Redesigning an antibody Fv against a Paenibacillus protein

The target is a DUF6597 domain-containing protein from an unclassified Paenibacillus.

Target sequence: MKHEDHAIRPRMGLLNLDEGDKRYCLTRYAPSEALSSLVKHFWIVSWDLTGHDPYPQHVVPNPCVNLVVERGNTFFFGPSGQKFSYLVREKRCVFGVKFKPGGFYLFIRTPVSTLYGNPLGVSGVLDVDAPQLEERLLGDGSDADKVSYMDQLLCKHLPPL

Starting Fv, numbered sequentially along each chain: VH: EVQLLESGPELVRLGASVKVSCKASGYGSDLDITYWVKQSHGKSLEWIGYILLEVDYISYNQKFKGKATLTVDKSSSTAFMHLNSLTSEDSAVYYCARHIIDEITDEETIYWGQGTSVTVSS VL: DIVMTQAAPSVPVTPGESVSISCRSSKSLVRYGGNSNLYWFLQRPGQSPQLLIYRASNRASGVPDRFSGSGSGTAFTLRISKVEAEDVGVYYCMQDSFRNITFGGGTKLDVK

Here is the predicted structure of the unmutated complex.
């Protein structure tokens, strides 16, 4: 039996969030069969720093493309040779899609290297704008409904079987 | 250098099936796509479908959905195309092509097989 | 489907002259990073197609520098400077920007 791939950490690279500190909630969800060859998993992370000072978190480059849905900051992030800082603050939720190596090519039909250091907006790829996606995925719905919505949206953009 | 070798010419009857093979010298770790293309006599090229090998994703031109079935045997580095229920309109030269994208340099290479002539006799 | 149009089915040329072959798409081929996923192939008589240009303007390895590609969006040109006898054949454009791949009808280079 092969073990699951443990490289499911959010693109944000908040390494200390995995150490049993209860300041965050991280959950991952498997894709539908139609996406299983292209998407590794969906992930949802939330935290609450209410009453605490914001702090910068250094994000380690990820060899995979991730869609990261966050209010005011929704992009596809490609692999990067440069770490960057993310300001962890307030009470927030982030929804993500981690693509398998090679899995994102079918959505853009251009070498993925063109995304290195140049995050890509969603509107040219998914036929939705970032505010619409943020409202649907970061609101009050269940995780299952959010994952199902994103899964179906991605499936609409696959080359026909 | 990677070469693609297709199976030889086929003369088949109406309603029969044919399976064309396309042997590569080896599959790599780069982004690697195997295409199948039809060329009727005196006409342009028309894609049939492809397999993106890295993720085992198969896509068809919907015109050929149900007519063509694409498979690959990675252990022998051989792609296959099965055409069923042949009619005279299926008579053509069929090419496999292999599109390789270097993930570091973004250079692209497309190798083509020599073509397989399929003739459907009435 | 995106229609690829090569308006000239044949282009006459004298060896040593330069020639341009045009290709138009029914829809913009611009993708991320400003690239247009347009490809040019040469099919010499009795041979398989051969890649000349990828992503509109990039010359494939081993292709002589007399071949160049230009254009973006919906209009593309393959230029061949100082045509040689070995350049005879049919030139096809192809798009790979969307769900379906489509080819142009081809342009025969008619070397006099």
């Amino acid at each position: 039996m092969k073990h699951e791939d443990h490289a499911i950490r959010p693109r944000m690279g908040l390494l200390n969030l995995d150490e049993g500190d209860k300041r965050y909630c991280l959950t991952r969800y498997a894709p539908s069969e139609a996406l299983s060859s292209l998407v590794k998993h969906f992930w949802i992370v939330s935290w609450d720093l209410t009453g605490h000072d914001p702090y910068p978190q250094h994000v380690v480059p990820n060899p995979c493309v991730n869609l990261v849905v966050e209010r005011g900051n929704t992009f596809f992030f490609g692999p990067s040779g440069q770490k960057f800082s993310y300001l962890v603050r307030e009470k927030r939720c982030v929804f993500g899609v981690k693509f398998k190596p090679g899995g994102f090519y079918l959505f853009i039909r251009t070498p993925v290297s063109t995304l290195y250091g140049n995050p890509l907006g969603v509107s040219g790829v998914l036929d939705v704008d970032a505010p619409q996606l943020e409202e649907r995925l970061l609101g009050d719905g269940s995780d299952a409904d959010k994952v199902s919505y994103m899964d179906q949206l991605l499936c609409k953009h696959l080359p026909p079987l | 250098e990677v070469q693609l070798l297709e199976s030889g010419p086929e003369l088949v009857r109406l309603g029969a099936s044919v399976k064309v093979s396309c042997k590569a010298s080896g599959y790599g770790s780069d982004l690697d796509i195997t295409y199948w293309v039809k060329q009727s006599h005196g006409k342009s090229l028309e894609w049939i479908g492809y397999i993106l090998l890295e993720v085992d994703y198969i896509s068809y031109n919907q015109k050929f959905k149900g007519k063509a079935t694409l498979t690959v045997d990675k252990s022998s580095s051989t792609a296959f195309m099965h055409l069923n229920s042949l009619t005279s309109e299926d008579s053509a030269v069929y090419y496999c092509a292999r599109h390789i994208i270097d993930e570091i340099t973004d250079e692209e290479t497309i190798y083509w097989g020599q073509g397989t002539s399929v003739t459907v006799s009435s | 489907d995106i229609v690829m149009t090569q308006a000239a089915p044949s282009v006459p040329v004298t060896p040593g002259e330069s020639v341009s072959i045009s290709c138009r798409s029914s829809k913009s081929l611009v993708r991320y990073g400003g690239n247009s996923n347009l490809y040019w192939f040469l099919q010499r008589p009795g041979q398989s197609p051969q890649l000349l240009i990828y992503r509109a303007s990039n010359r494939a390895s081993g292709v002589p520098d007399r071949f160049s590609g230009s254009g973006s969006g919906t209009a593309f040109t393959l230029r061949i400077s100082k045509v040689e006898a070995e350049d005879v054949g049919v030139y096809y454009c192809m798009q790979d920007s969307f769900r379906n791949i489509t080819f142009g009808g081809g342009t025969k280079l008619d070397v006099k």

Every structure and every effect on binding described here is computed rather than measured.

The first trial combines Y to D at position 35 and I to Y at position 58 in VH with R to Y at position 99 and I to W at position 101 in VL. Predicted affinity decreases sharply. In the starting design, VL R99 hydrogen bonds to the backbone of target K156, while the other three only graze target R109, P160 or L161. The variant cannot be placed reliably, and no single replacement can be blamed.

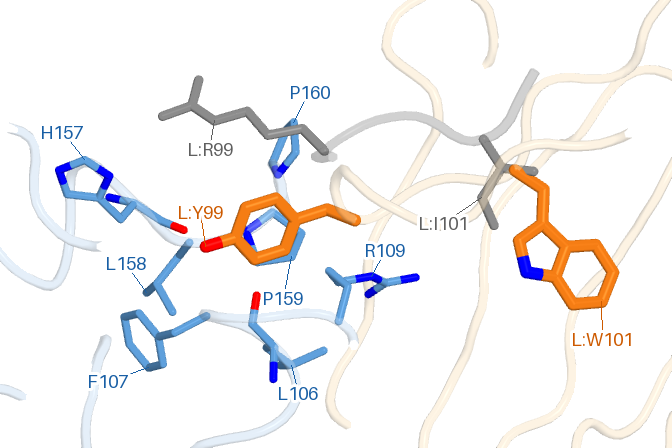
VL R99Y and I101W, overlaid on the parent pose near target R109 and H157 to P160, with old side chains gray, new ones orange and target residues blue. Each close-up shows one of several predicted models, with close polar atoms joined by dashes; the text goes by what most predictions agree on, which may be fewer bonds.

Replacing S with P at VH position 59, in CDR-H2, is predicted to be strongly deleterious. S59 hydrogen bonds to the backbone of target P160. Proline has no hydroxyl or backbone NH to donate and restricts the chain, which may be why no convincing complex forms.

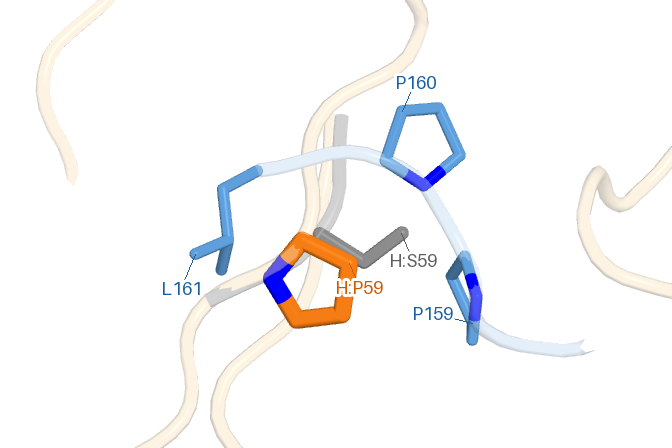
VH S59P beside target P159, P160 and L161.

With Y to G at VH position 57, the Fv is a far poorer predicted binder. Y57 packs against target L38, L106, L158, P159 and L161 and hydrogen bonds to the P159 backbone. Glycine leaves the pose uncertain, probably because nothing remains to cover this hydrophobic patch.

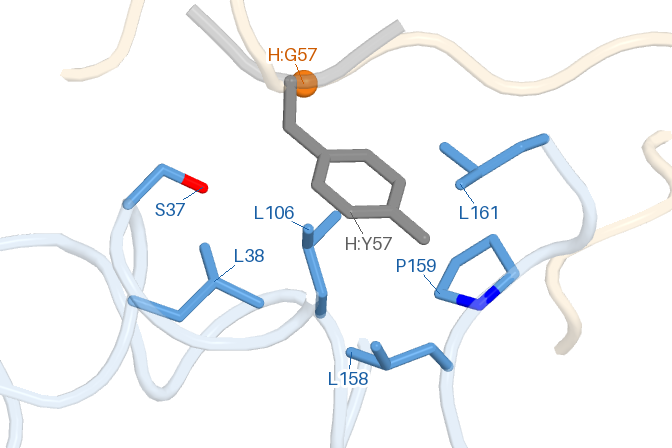
VH Y57G, overlaid on the parent pose among target L38, L106, L158, P159 and L161.

Next comes V to L at VH position 55, which is predicted to impair binding. V55 rests against target S37 and L38. Leucine is also hydrophobic but reaches farther, and this variant yields no dependable pose to show what the difference does.

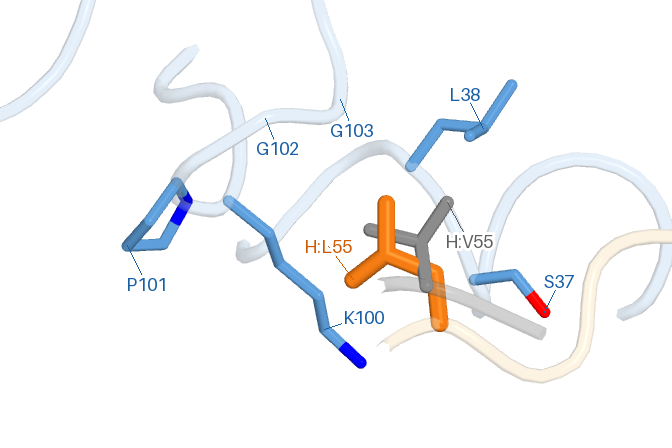
VH V55L near target S37, L38 and K100 to G103.

Four VH replacements follow: L to G at position 31, I to V at 33, S to D at 59 and I to T at 101. Together they are predicted to bind much worse. L31, I33 and I101 all lie against target Y105, with I101 also reaching P111. Stripping hydrophobic surface from around that ring could explain the unresolved pose, though losing the S59 hydroxyl may contribute too.

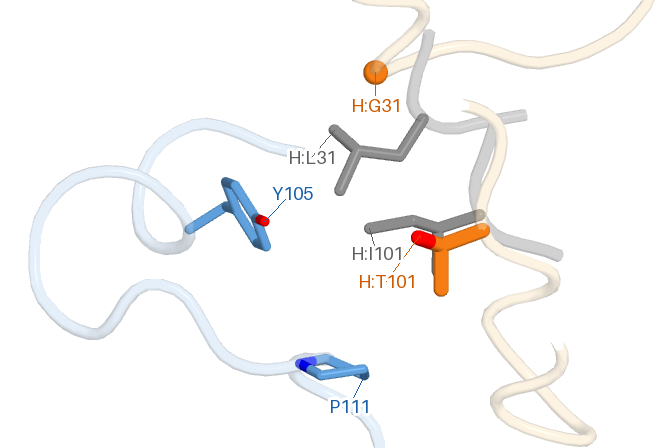
VH I101T and L31G, overlaid on the parent pose by target Y105 and P111.

Another trial joins VH L to S at position 52, V to A at 55 and Y to Q at 57 with VL N to V at 35. Predicted affinity falls steeply. The original VH residues cover target S37, L38, L106 and their neighbors, whereas VL N35 only brushes T110. No credible pose emerges, plausibly because CDR-H2 loses so much nonpolar surface at once.

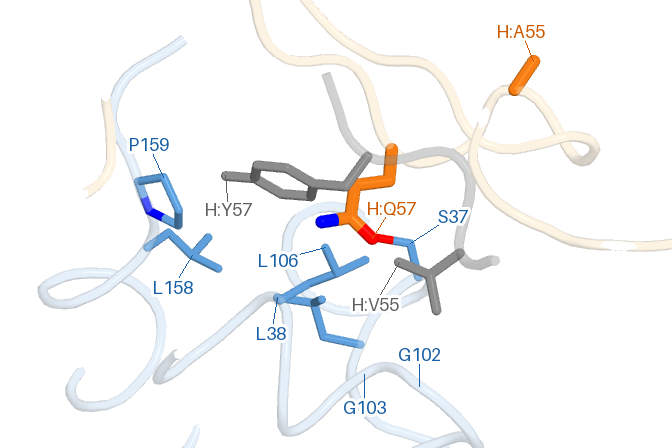
VH Y57Q and V55A near target S37, L38, L106 and P159.

On its own, L to E at VH position 52 is predicted to impair binding severely. L52 sits against target L106, a poor partner for a carboxylate. The new arrangement is uncertain, but the cost of burying a charge is a likely cause.

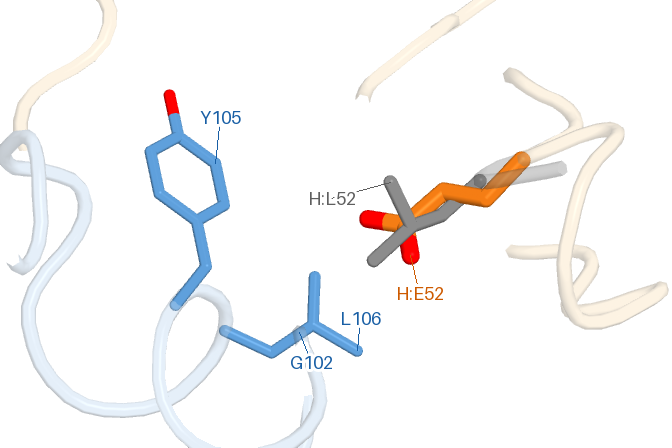
VH L52E, overlaid on the parent pose by target G102, Y105 and L106.

Changing V to I at VH position 55 gives a much poorer predicted binder. Isoleucine adds just one carbon to the side chain that meets target S37 and L38. With no trustworthy pose, the contacts cannot explain so large an effect.

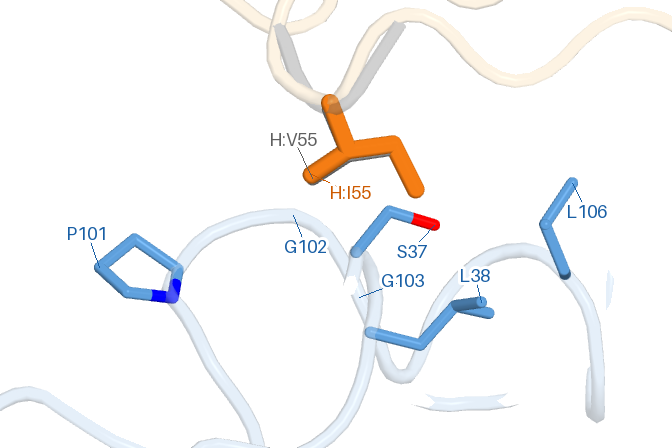
VH V55I near target S37, L38, G102 and L106.

With R to Q at VL position 99, in CDR-L3, predicted affinity increases. The arginine's hydrogen bond to the backbone of target K156 disappears, and glutamine makes no lasting contact in its place, so the contacts do not account for the gain. This variant becomes the parent sequence.

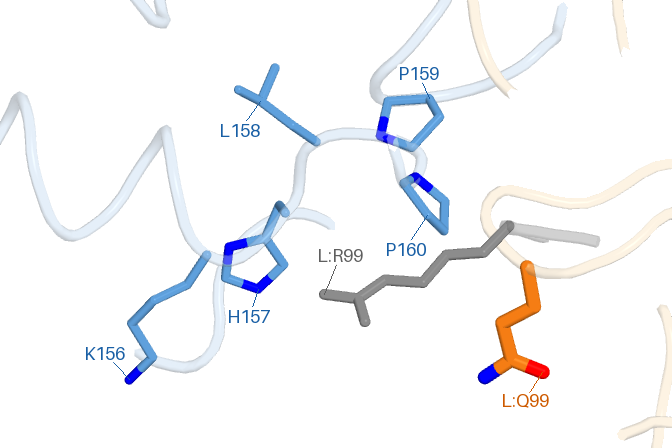
VL R99Q beside target K156 to P160.

Next door, F to G at VL position 98 is predicted to be beneficial. F98 only skims target R109, and glycine lies lightly against L106, R109 and P159. Elsewhere, VH V55 now packs against target G102 and VL N37 against R109. Removing a bulky, little-used ring may let the Fv settle more snugly. G98 joins the parent sequence.

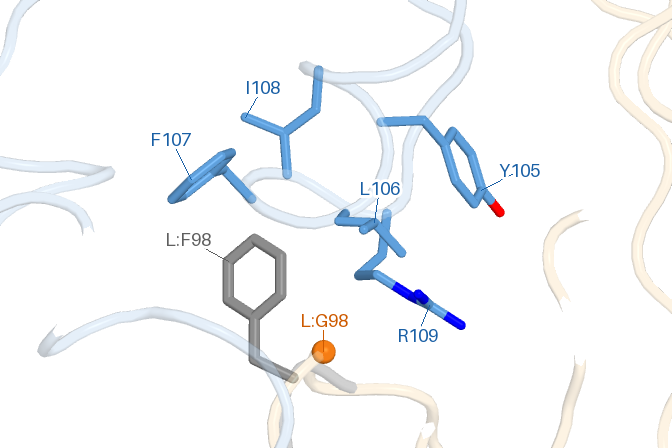
VL F98G beside target Y105 to R109.

In VH, L to F at position 31, Y to E at 35, Y to W at 50 and I to P at 104 are tried together. The combination is predicted to bind far worse. In the parent sequence, Y35 and Y50 both hydrogen bond to target R109, Y50 also packs against L106, L31 meets Y105, and I104 hardly reaches S113. The variant has no reliable pose. Disruption around R109, despite the complementary charge of glutamate, is one possible cause.

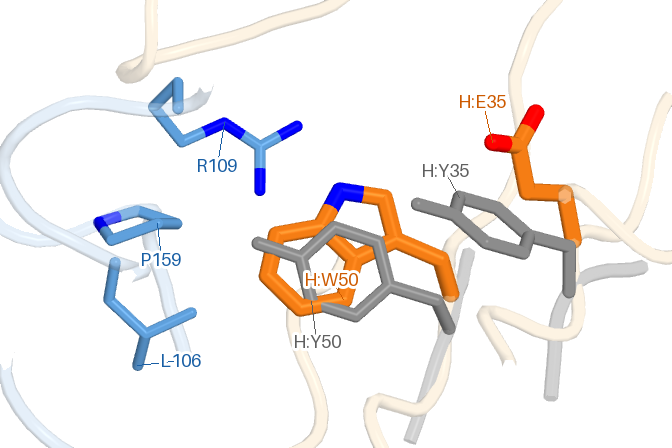
VH Y50W and Y35E near target L106, R109 and P159.

The next trial combines VH V to L at position 55, I to E at 104 and D to G at 106 with VL Q to K at 99. It is predicted to improve binding. VH L55 gives up valine's contact with target L38, keeps G102 and reaches S37 and K100. E104, like the isoleucine, only grazes target S113, while G106 loses the aspartate's packing on P111 and hydrogen bond to S113. VL Q99, which by now bonds to the backbones of target H157 and L158, gives way to a lysine that bonds to the K156 backbone and lies against H157 and P160. VL Y32 also shifts from target T114 toward I108 and G124, and VL R31 loses its bond to F107.

No replacement can take sole credit. Since L55 alone lowered predicted affinity earlier, it either depends on its surroundings or is offset by the others. All four enter the parent sequence.

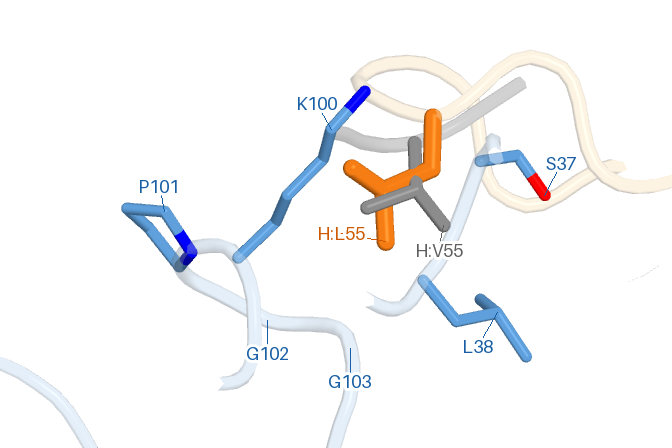
VH V55L near target S37, L38, K100 and G102.

Replacing G with N at VL position 33, in CDR-L1, is predicted to be neutral. Glycine has no stable contact, and asparagine just reaches target T114. VL Y32 trades target G124 and V125 for T110 and T114, and VL R31 regains its bond to the F107 backbone. These exchanges seem to cancel, and G33 stays.

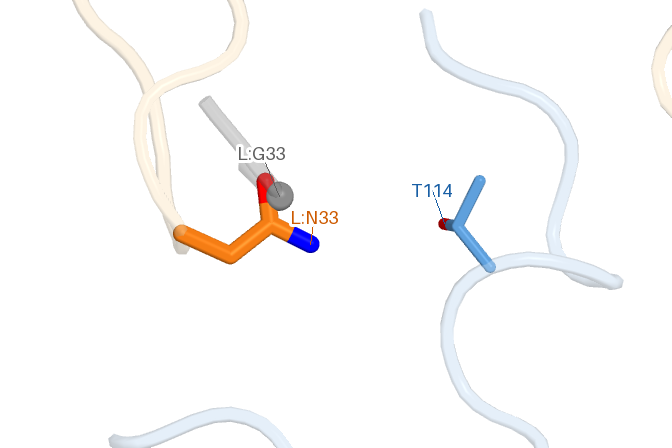
VL G33N beside target T114.

S to T at VL position 97 leaves predicted affinity about the same. Both residues sit at the fringe of target R109. VL R31 picks up the F107 backbone bond, while VH Y50 loses its bond to R109, VL K99 its bond to K156, and VH L55 its contact with K100. The parent sequence keeps serine.

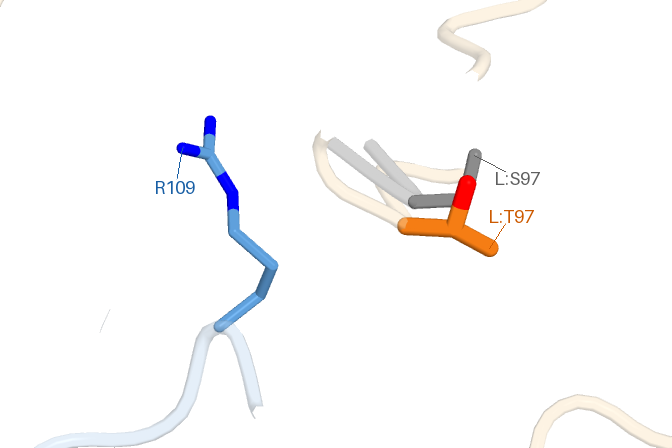
VL S97T beside target R109.

With R to T at VL position 55, in CDR-L2, the Fv is predicted to bind worse. Arginine packs against target P111, which the shorter threonine apparently cannot reach. The bond from VL K99 to target K156 also goes, and R55 is retained.

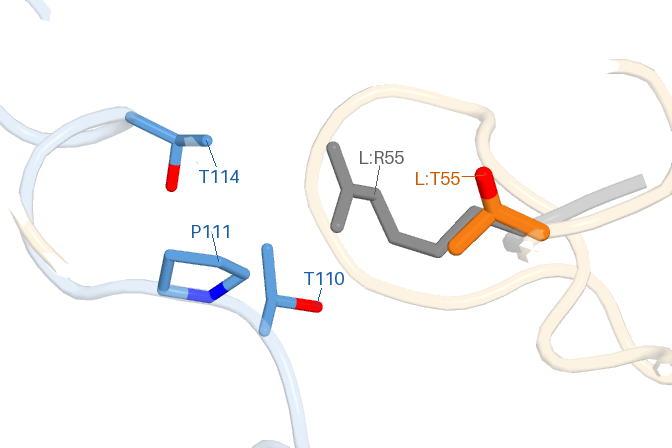
VL R55T near target T110, P111 and T114.

L to F at VH position 52 is predicted to be neutral. Phenylalanine keeps the contact with target L106 and adds G102 and Y105, while VH L55 moves from target K100 to L106. VL R31 and K99 lose their backbone bonds to target I108 and K156. Position 52 thus seems to accept a larger hydrophobic group without profiting from it, and leucine stays.

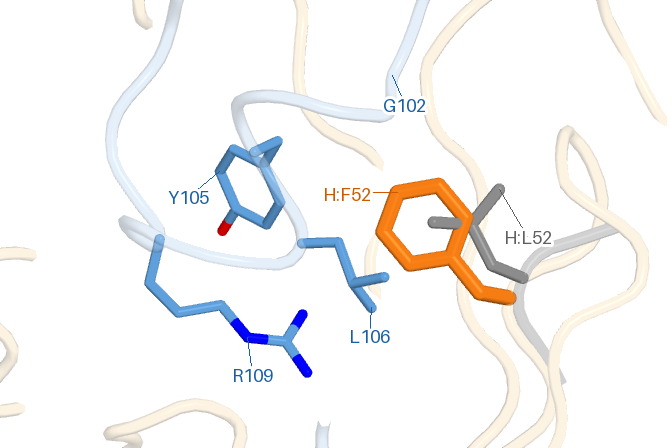
VH L52F among target G102, Y105, L106 and R109.

The best design carries VH L55, E104 and G106 with VL G98 and K99. It is a far better predicted binder than the start, although its modelled interface is only moderately certain.

Final sequence: VH: EVQLLESGPELVRLGASVKVSCKASGYGSDLDITYWVKQSHGKSLEWIGYILLELDYISYNQKFKGKATLTVDKSSSTAFMHLNSLTSEDSAVYYCARHIIDEETGEETIYWGQGTSVTVSS VL: DIVMTQAAPSVPVTPGESVSISCRSSKSLVRYGGNSNLYWFLQRPGQSPQLLIYRASNRASGVPDRFSGSGSGTAFTLRISKVEAEDVGVYYCMQDSGKNITFGGGTKLDVK

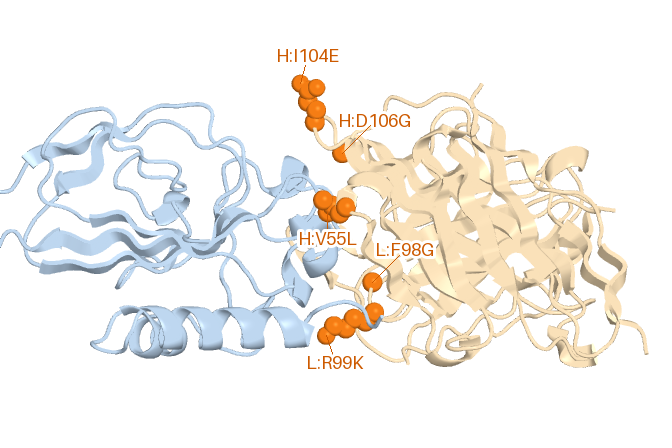
The final complex, with the target pale blue, the Fv pale orange and side chains that differ from the start as orange spheres.

Against this target, the predictions favor hydrophobic cover for the Y105 and L106 helix and the patch beside it. That means tyrosine at VH 57, leucine or phenylalanine at VH 52, and aliphatic residues at VH 31, 33 and 101, though those three were changed only in groups. The modelled interface surrounds target R109 with hydrogen bonds from VH Y35 and Y50 and a salt bridge from VL D96, while VH S59, Y60, Q62 and K65 bond to the backbone of target P160 and L161.

The predictions also favor a long side chain at VL 55 to reach target P111, glycine over phenylalanine at VL 98, and glutamine over arginine at VL 99, with lysine succeeding there in combination. They argue against glycine at VH 57, proline at VH 59, a negative charge at VH 52, and enlarging VH 55 as a lone replacement.